# Mutating an antibody Fv against a Treponema nucleotide pyrophosphohydrolase

The target is a nucleotide pyrophosphohydrolase from Treponema.

Target sequence (residues carry no prefix): MKINELLQNLQLNWQEELQKDEWFFAKERDKINSSFTVEESFNAIMKVVFFIQSEANAYLCTELVDILYLLIRKSDTTEIPKDFVTNLQVLKKRLAKDMYSLNILKEIESYYRI

Starting Fv (heavy chain H: and light chain L:, each numbered sequentially): VH: QVQLQESGPGLVKPSETLSLTCTVSGFSVSDANLHWVRQAPGKGLEWLGVILKKGYKSYNTPFTSRLTISVDTSKNQFSLKLSSVTAADTAVYYCARTDDSGSVHWGQGTLVTVSS VL: EIVLTQSPDFQSVTPKEKVTITCRASQSVSSYLHWYQQKPDQSPKLLIKHASTLESGIPSRFSGSGSGTDFTLTINSLEAEDAATYYCQQIYKLPRTFGQGTKLEIK

In silico complex, binder last:
Amino acid sequence: MKINELLQNLQLNWQEELQKDEWFFAKERDKINSSFTVEESFNAIMKVVFFIQSEANAYLCTELVDILYLLIRKSDTTEIPKDFVTNLQVLKKRLAKDMYSLNILKEIESYYRI
Amino acid sequence: QVQLQESGPGLVKPSETLSLTCTVSGFSVSDANLHWVRQAPGKGLEWLGVILKKGYKSYNTPFTSRLTISVDTSKNQFSLKLSSVTAADTAVYYCARTDDSGSVHWGQGTLVTVSS
Amino acid sequence: EIVLTQSPDFQSVTPKEKVTITCRASQSVSSYLHWYQQKPDQSPKLLIKHASTLESGIPSRFSGSGSGTDFTLTINSLEAEDAATYYCQQIYKLPRTFGQGTKLEIK
Repeated sequence: MKINELLQNLQLNWQEELQKDEWFFAKERDKINSSFTVEESFNAIMKVVFFIQSEANAYLCTELVDILYLLIRKSDTTEIPKDFVTNLQVLKKRLAKDMYSLNILKEIESYYRI
Repeated sequence: QVQLQESGPGLVKPSETLSLTCTVSGFSVSDANLHWVRQAPGKGLEWLGVILKKGYKSYNTPFTSRLTISVDTSKNQFSLKLSSVTAADTAVYYCARTDDSGSVHWGQGTLVTVSS
Repeated sequence: EIVLTQSPDFQSVTPKEKVTITCRASQSVSSYLHWYQQKPDQSPKLLIKHASTLESGIPSRFSGSGSGTDFTLTINSLEAEDAATYYCQQIYKLPRTFGQGTKLEIK
């Protein structure tokens, strides 16, 4: 629920907010870091993964990959969510031209030891 | 120590493309928001555009059709290209870096004269 | 888009006096306003960030105040080296915009 509201708000408003504040996404990550619990963060991982797969805007996808990694670290576990490994390969193909995101995906693989 | 230095030709002919490079040290271009600003002789400061550290670009309205800002992470540089220049584009060009503390660091500036 | 109007355009001041420069925005910029000093043939130098925060290395005689649309840069006990042009800049919206500048000279 909480993550779905955040993602919907980003999808609708991120360009206007970023036009107002170049630090918009950094502040959004700070809000996640201060307000999401360990359990909420774990449960949000796959929701963000699926959202990235359906998102058309390349820049928003890049920012969502940072949010994904933040949630993975915030979950305070190396337990891999169901279906994550399969969908990771889909993400890699989708983000093939985005070197920043690909480097973050490598960090996620290292974290999960996959 | 954070340093920025602009480089490029000081003279550009009308209708050609102005091309400048900002070489940085003390930080990675991938870790900062990077701006170009110019100042016509005897005039005030004019913001041209920004590239955010993850690639989002925004240009000042008069320049949207003529300006390109790009980054070369392997050389720790970012650049400006302004096409179809006229005498009105004669200015000192500055690169600048902003960080998440709100601090701003400027290059020394380079004068570009548009003349035949 | 957001117009910043500085006042005055020019001021001639005696050393050790207090100097006040204002910046008025055409719409609220909250506290997202910077102040710069620029000496001849030099790049701008950040003095005050976010309306009132003194940048590291800047003398304490400089201070900033205000929010919304009205902002003030104050120099307490002016020094000869403070002769320069001063600019405000809003960082609330893109495009970033600057005030037209205030030139400060020493009598």

All structures and binding effects described here are computed predictions, and none has been measured.

## Variant 1

Is H:D100→E harmful or helpful?

Prediction: Helpful, apparently, and the mutation is kept. This CDR-H3 residue rests against the target's W23 both before and after. Glutamate carries the same charge on a longer arm, which may fit the indole ring better, though the contacts show no clear cause.

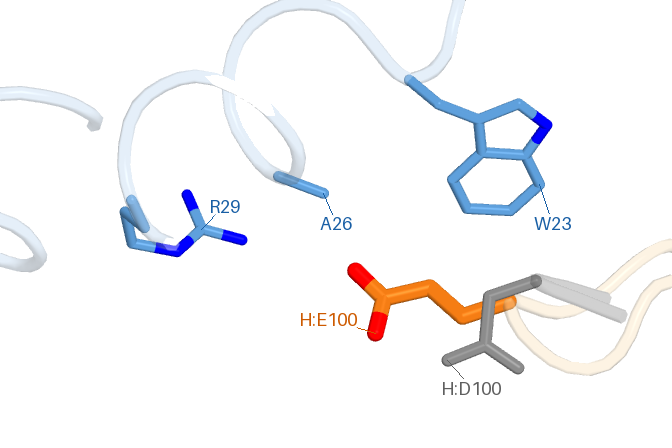
H:D100→E is shown with target W23, A26 and R29, with the old side chain gray, the new one orange and target residues blue. Here and below, any dashes link polar atoms that lie close in one sampled model; the text follows the consensus of the predictions, so the two can differ.

## Variant 2

If you tried H:L52→T with L:K93→R, what outcome for binding would you anticipate?

Prediction: A large decline, so neither is kept. In the best design so far, H:L52 in CDR-H2 lies against target L18 and E22, while L:K93 in CDR-L3 meets target K20 and shares a backbone hydrogen bond with it. The variant cannot be placed reliably on the target. Losing leucine's hydrophobic bulk is a plausible cause, but neither mutation is tested alone.

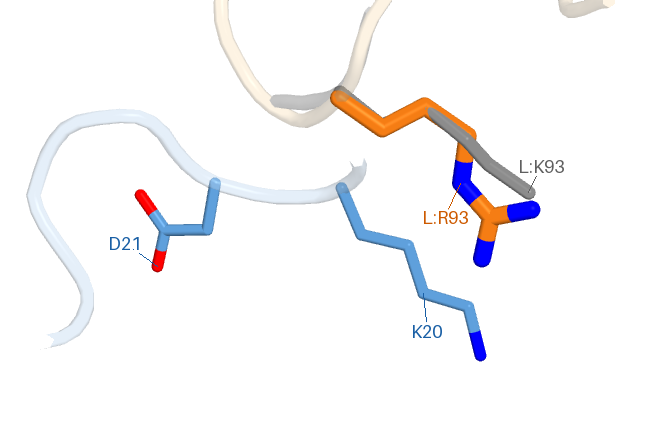
L:K93→R is shown with target K20 and D21, with the variant laid onto the earlier design's pose.

## Variant 3

How would binding shift if the binder took on H:D99→E and L:Y92→N?

Prediction: It would probably strengthen, and both mutations carry forward. Before and after, H:99 in CDR-H3 only grazes target W23, and L:92 in CDR-L3 only brushes target K20 and D21. These faint contacts do not explain the gain.

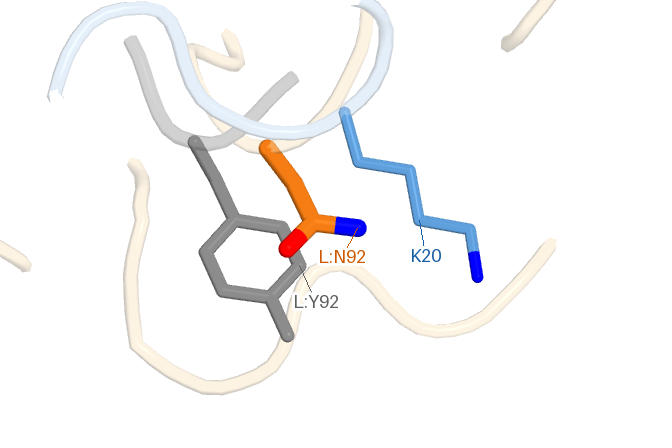
L:Y92→N is shown with target K20.

## Variant 4

Is combining H:L52→N and H:Y56→A harmful or helpful?

Prediction: Very harmful, apparently, and both are dropped. H:L52 and H:Y56 together cover a largely hydrophobic target patch of W14, L18 and Y59. With polar asparagine and tiny alanine in their place, no dependable binding arrangement emerges. CDR-H2 probably needs larger nonpolar surfaces here, although each mutation's share is unknown.

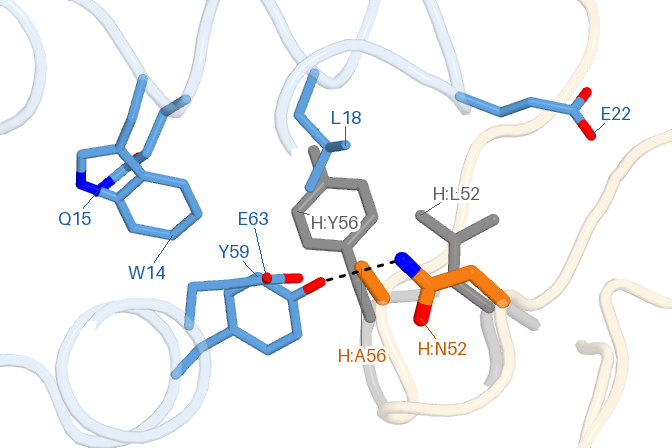
H:Y56→A and H:L52→N are shown with target W14, Q15, L18, E22, Y59 and E63.

## Variant 5

If you tried H:H35→V with H:T98→L, what would you anticipate for binding?

Prediction: A decline, so the best design so far stands. H:H35 in CDR-H1 and H:T98 in CDR-H3 both hydrogen-bond to target E22. Valine makes no lasting contact, and leucine merely presses against E22, while the bond from H:N33 shifts to that residue's backbone. Replacing polar partners with greasy ones likely leaves the carboxylate poorly satisfied.

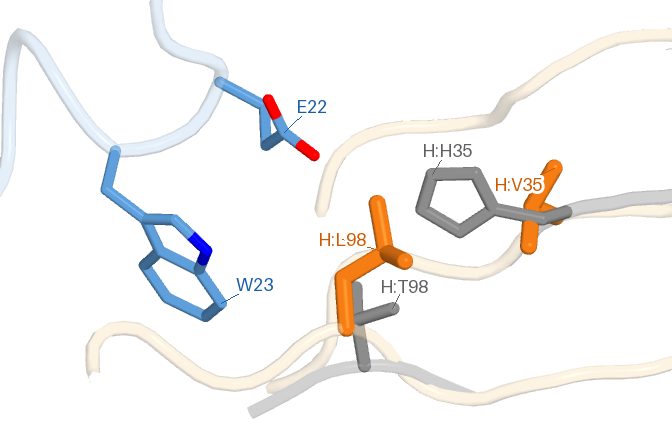
H:T98→L and H:H35→V are shown with target E22 and W23.

## Variant 6

How would binding shift with H:T98→S and L:L94→R?

Prediction: It would likely weaken sharply, and neither is retained. Serine keeps a hydroxyl yet loses threonine's hydrogen bond to target E22, and H:N33 loses its bond there too. In CDR-L3, H-bonding between the backbones of L:L94 and target Q19 gives way to an arginine that bonds to the target's L18 backbone and leans on E22. The pair seems to unsettle the network around E22.

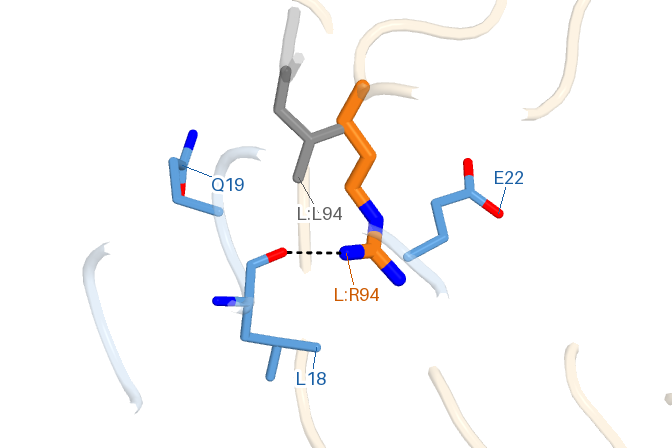
L:L94→R is shown with target L18, Q19 and E22.

## Variant 7

Is pairing H:E99→D with H:E100→I harmful or helpful?

Prediction: Harmful, apparently, so both glutamates stay. Isoleucine touches target W23 and K27 and removes a like-charge pairing with target D30, while H:D99 gains a backbone hydrogen bond to W23. These changes look favorable, but L:Y32 loses its hydrogen bond to target K27, which may offset them.

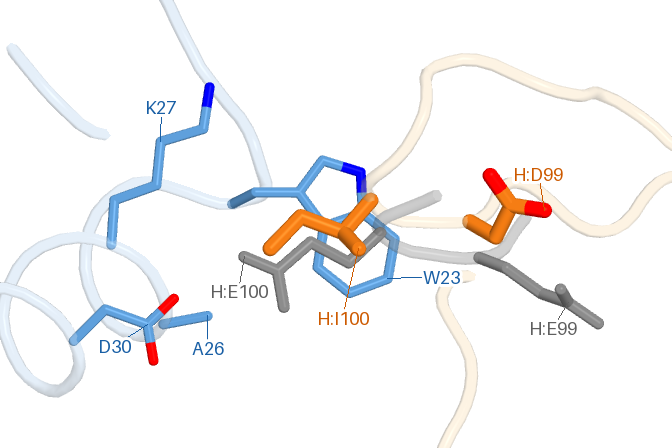
H:E100→I and H:E99→D are shown with target W23, A26, K27 and D30.

## Variant 8

If you tried H:E99→D alone, what outcome would you anticipate?

Prediction: A decline, and H:E99 remains. Aspartate again gains the backbone bond to target W23, and the bond between L:Y32 and target K27 again disappears. Glutamate's extra length may help position the loop. This suggests that H:E99 contributes to the gain in variant 3, and that isoleucine need not be the culprit in variant 7.

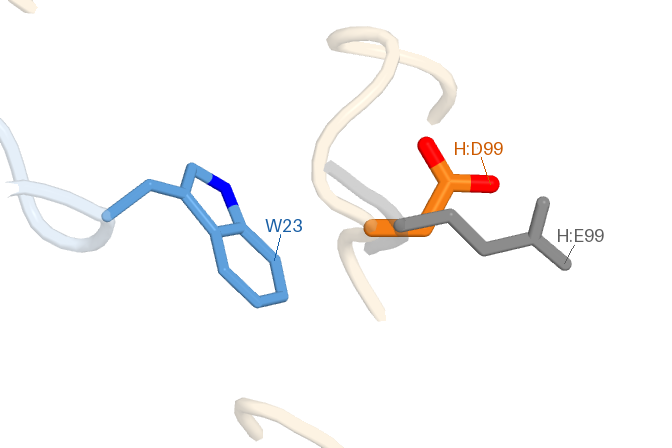
H:E99→D is shown with target W23.

## Variant 9

How would binding shift if the binder took on H:L52→Y and H:E100→M?

Prediction: It would probably not shift, and the pair is not adopted. Tyrosine covers target L18 and E22 as leucine does. Methionine lies along target W23 and K27 with no charge to repel D30. Meanwhile, L:Y32 loses its bond to target K27, and L:R96 its salt bridge to target E22. Either both substitutions are tolerated or their effects cancel.

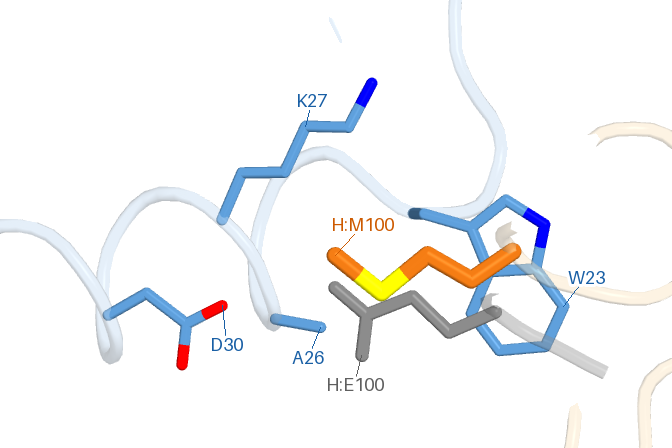
H:E100→M is shown with target W23, A26, K27 and D30.

## Variant 10

Is H:N33→D together with L:R96→Y harmful or helpful?

Prediction: Strongly harmful, apparently, and both are discarded. In CDR-H1, H:N33 hydrogen-bonds to target E22, whereas aspartate sets a negative charge beside it. In CDR-L3, tyrosine replaces the L:R96 salt bridge to E22 with a neutral hydrogen bond. H:H35 also lets go of E22. Together, the mutations probably make this pocket too negative for a glutamate.

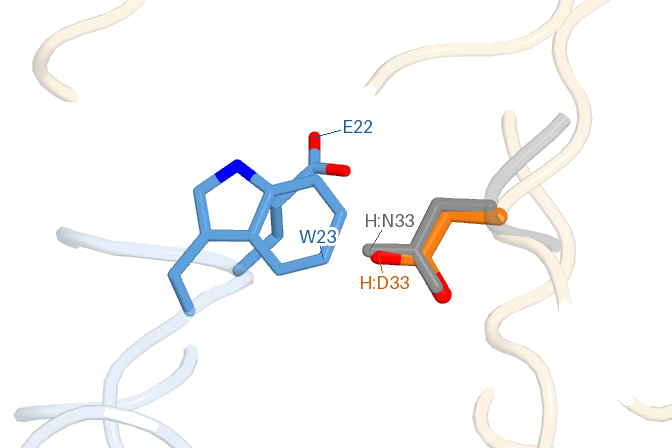
H:N33→D is shown with target E22 and W23.

## Variant 11

What outcome for binding would you anticipate from H:Y56→H?

Prediction: A decline, so tyrosine stays. Histidine still meets target L18 and Y59 but no longer reaches W14. A new backbone bond between L:L94 and target K20 does not make up the difference. The patch appears to prefer the larger, more hydrophobic ring.

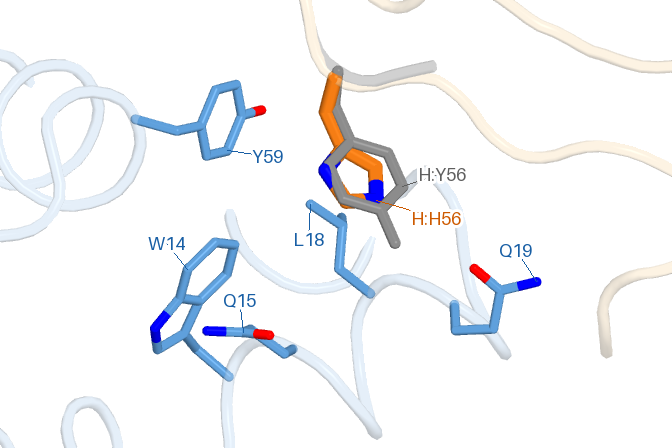
H:Y56→H is shown with target W14, Q15, L18, Q19 and Y59.

## Variant 12

How would binding shift if the binder took on H:H35→K?

Prediction: It would likely weaken greatly, and histidine is retained. Lysine might seem a natural partner for target E22, but it forms no stable target contact, and histidine's hydrogen bond is lost. Bonds elsewhere rearrange too. As with valine in variant 5, the likely problem is the absence of a well-placed donor, which positive charge alone cannot replace.

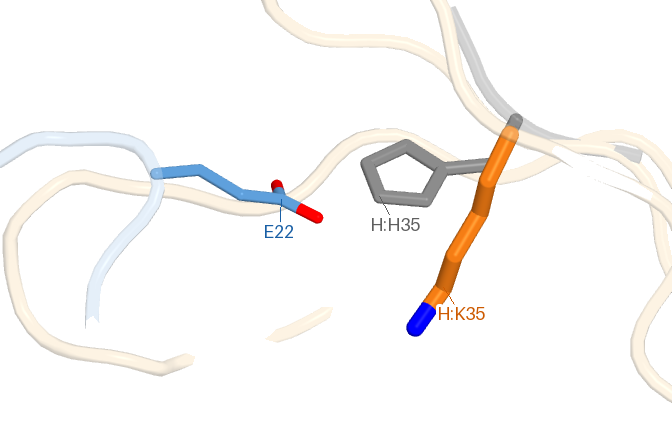
H:H35→K is shown with target E22.

## Variant 13

Is combining H:N33→F and H:E100→D harmful or helpful?

Prediction: Harmful, apparently, and neither carries forward. Phenylalanine touches target E22 but gives up asparagine's hydrogen bond to it and contact with W23. H:D100 stays against target W23 and adds a backbone bond to K27, while H:Y56 slips off target W14 and L18. Either mutation could contribute, especially since aspartate undoes variant 1.

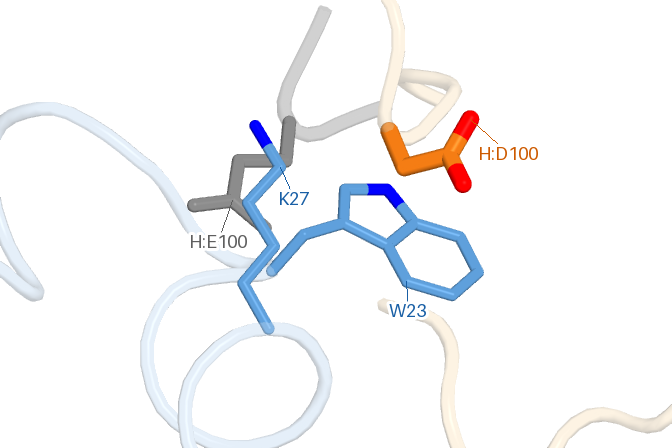
H:E100→D is shown with target W23 and K27, with the old binder laid onto the new pose.

## Variant 14

If you tried H:T98→F, what outcome for binding would you anticipate?

Prediction: A decline, so threonine stays. Phenylalanine loses the hydrogen bond to target E22 and finds no consistent partner, and L:L94 loses its backbone bond to target Q19. Leucine, serine and phenylalanine all miss the E22 bond, suggesting that both threonine's hydroxyl and its branched shape matter.

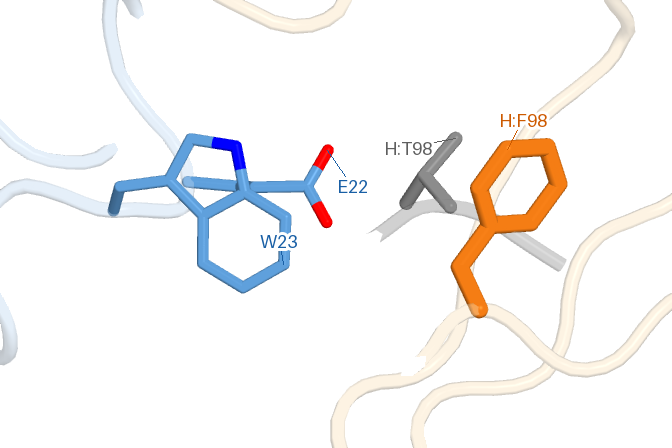
H:T98→F is shown with target E22 and W23.

## Variant 15

How would binding shift with L:Y32→K and L:I91→L?

Prediction: It would probably strengthen, and this becomes the best design so far. In CDR-L1, tyrosine's hydrogen bond to target K27 gives way to one from lysine to the backbone of target K20. L:91 in CDR-L3 only skims K20 either way. L:R96 trades its salt bridge with target E22 for a bond to the Q19 backbone, while L:L94 loses its own bond there. Lysine's flexible donor may suit this target loop, but the credit belongs to the pair.

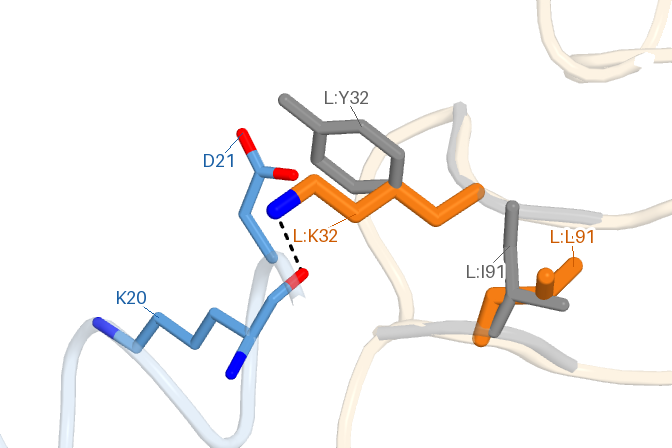
L:Y32→K and L:I91→L are shown with target K20 and D21, with the old binder laid onto the new pose.

## Variant 16

Is L:K32→N with L:K93→T harmful or helpful?

Prediction: Harmful, apparently, so both lysines remain. Asparagine loses the hydrogen bond to the backbone of target K20, perhaps because it is too short. L:93 stays peripheral, grazing target Q19 as lysine and both Q19 and K20 as threonine. The lost bond is a plausible cause, though it is not isolated.

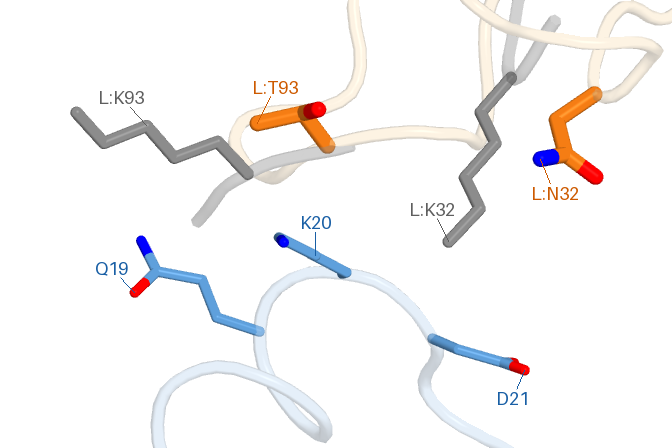
L:K32→N and L:K93→T are shown with target Q19, K20 and D21.

## Which design comes out best?

Variant 15 does, with predicted binding far better than the starting design's. It carries H:D99→E, H:D100→E, L:Y32→K, L:I91→L and L:Y92→N, and its interface is modelled with confidence.

Final sequence: VH: QVQLQESGPGLVKPSETLSLTCTVSGFSVSDANLHWVRQAPGKGLEWLGVILKKGYKSYNTPFTSRLTISVDTSKNQFSLKLSSVTAADTAVYYCARTEESGSVHWGQGTLVTVSS VL: EIVLTQSPDFQSVTPKEKVTITCRASQSVSSKLHWYQQKPDQSPKLLIKHASTLESGIPSRFSGSGSGTDFTLTINSLEAEDAATYYCQQLNKLPRTFGQGTKLEIK

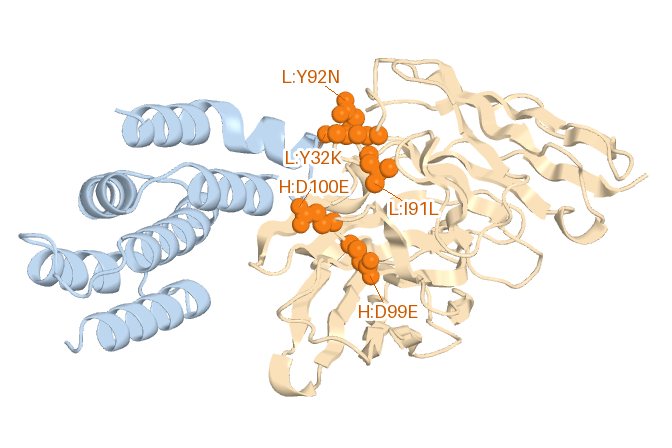
The whole final complex is shown with the target pale blue, the binder pale orange and side chains that differ from the start as orange spheres.

## What does this target want from a binder?

The predictions favor well-placed hydrogen-bond donors around target E22, supplied by H:N33, H:H35 and H:T98. Over target W14, L18 and Y59, they favor a large aromatic ring at H:56, backed by a substantial hydrophobic side chain at H:52. H:K54 forms modelled salt bridges with target E63 and D66, though no variant tests it.

Near target W23, glutamate is preferred to aspartate at both H:99 and H:100. Along the backbone of target Q19 and K20, the best design uses the long donors L:R96 and L:K32.

The predictions argue against greasy or acidic replacements around target E22, lysine at H:35, and smaller, more polar residues over the hydrophobic patch.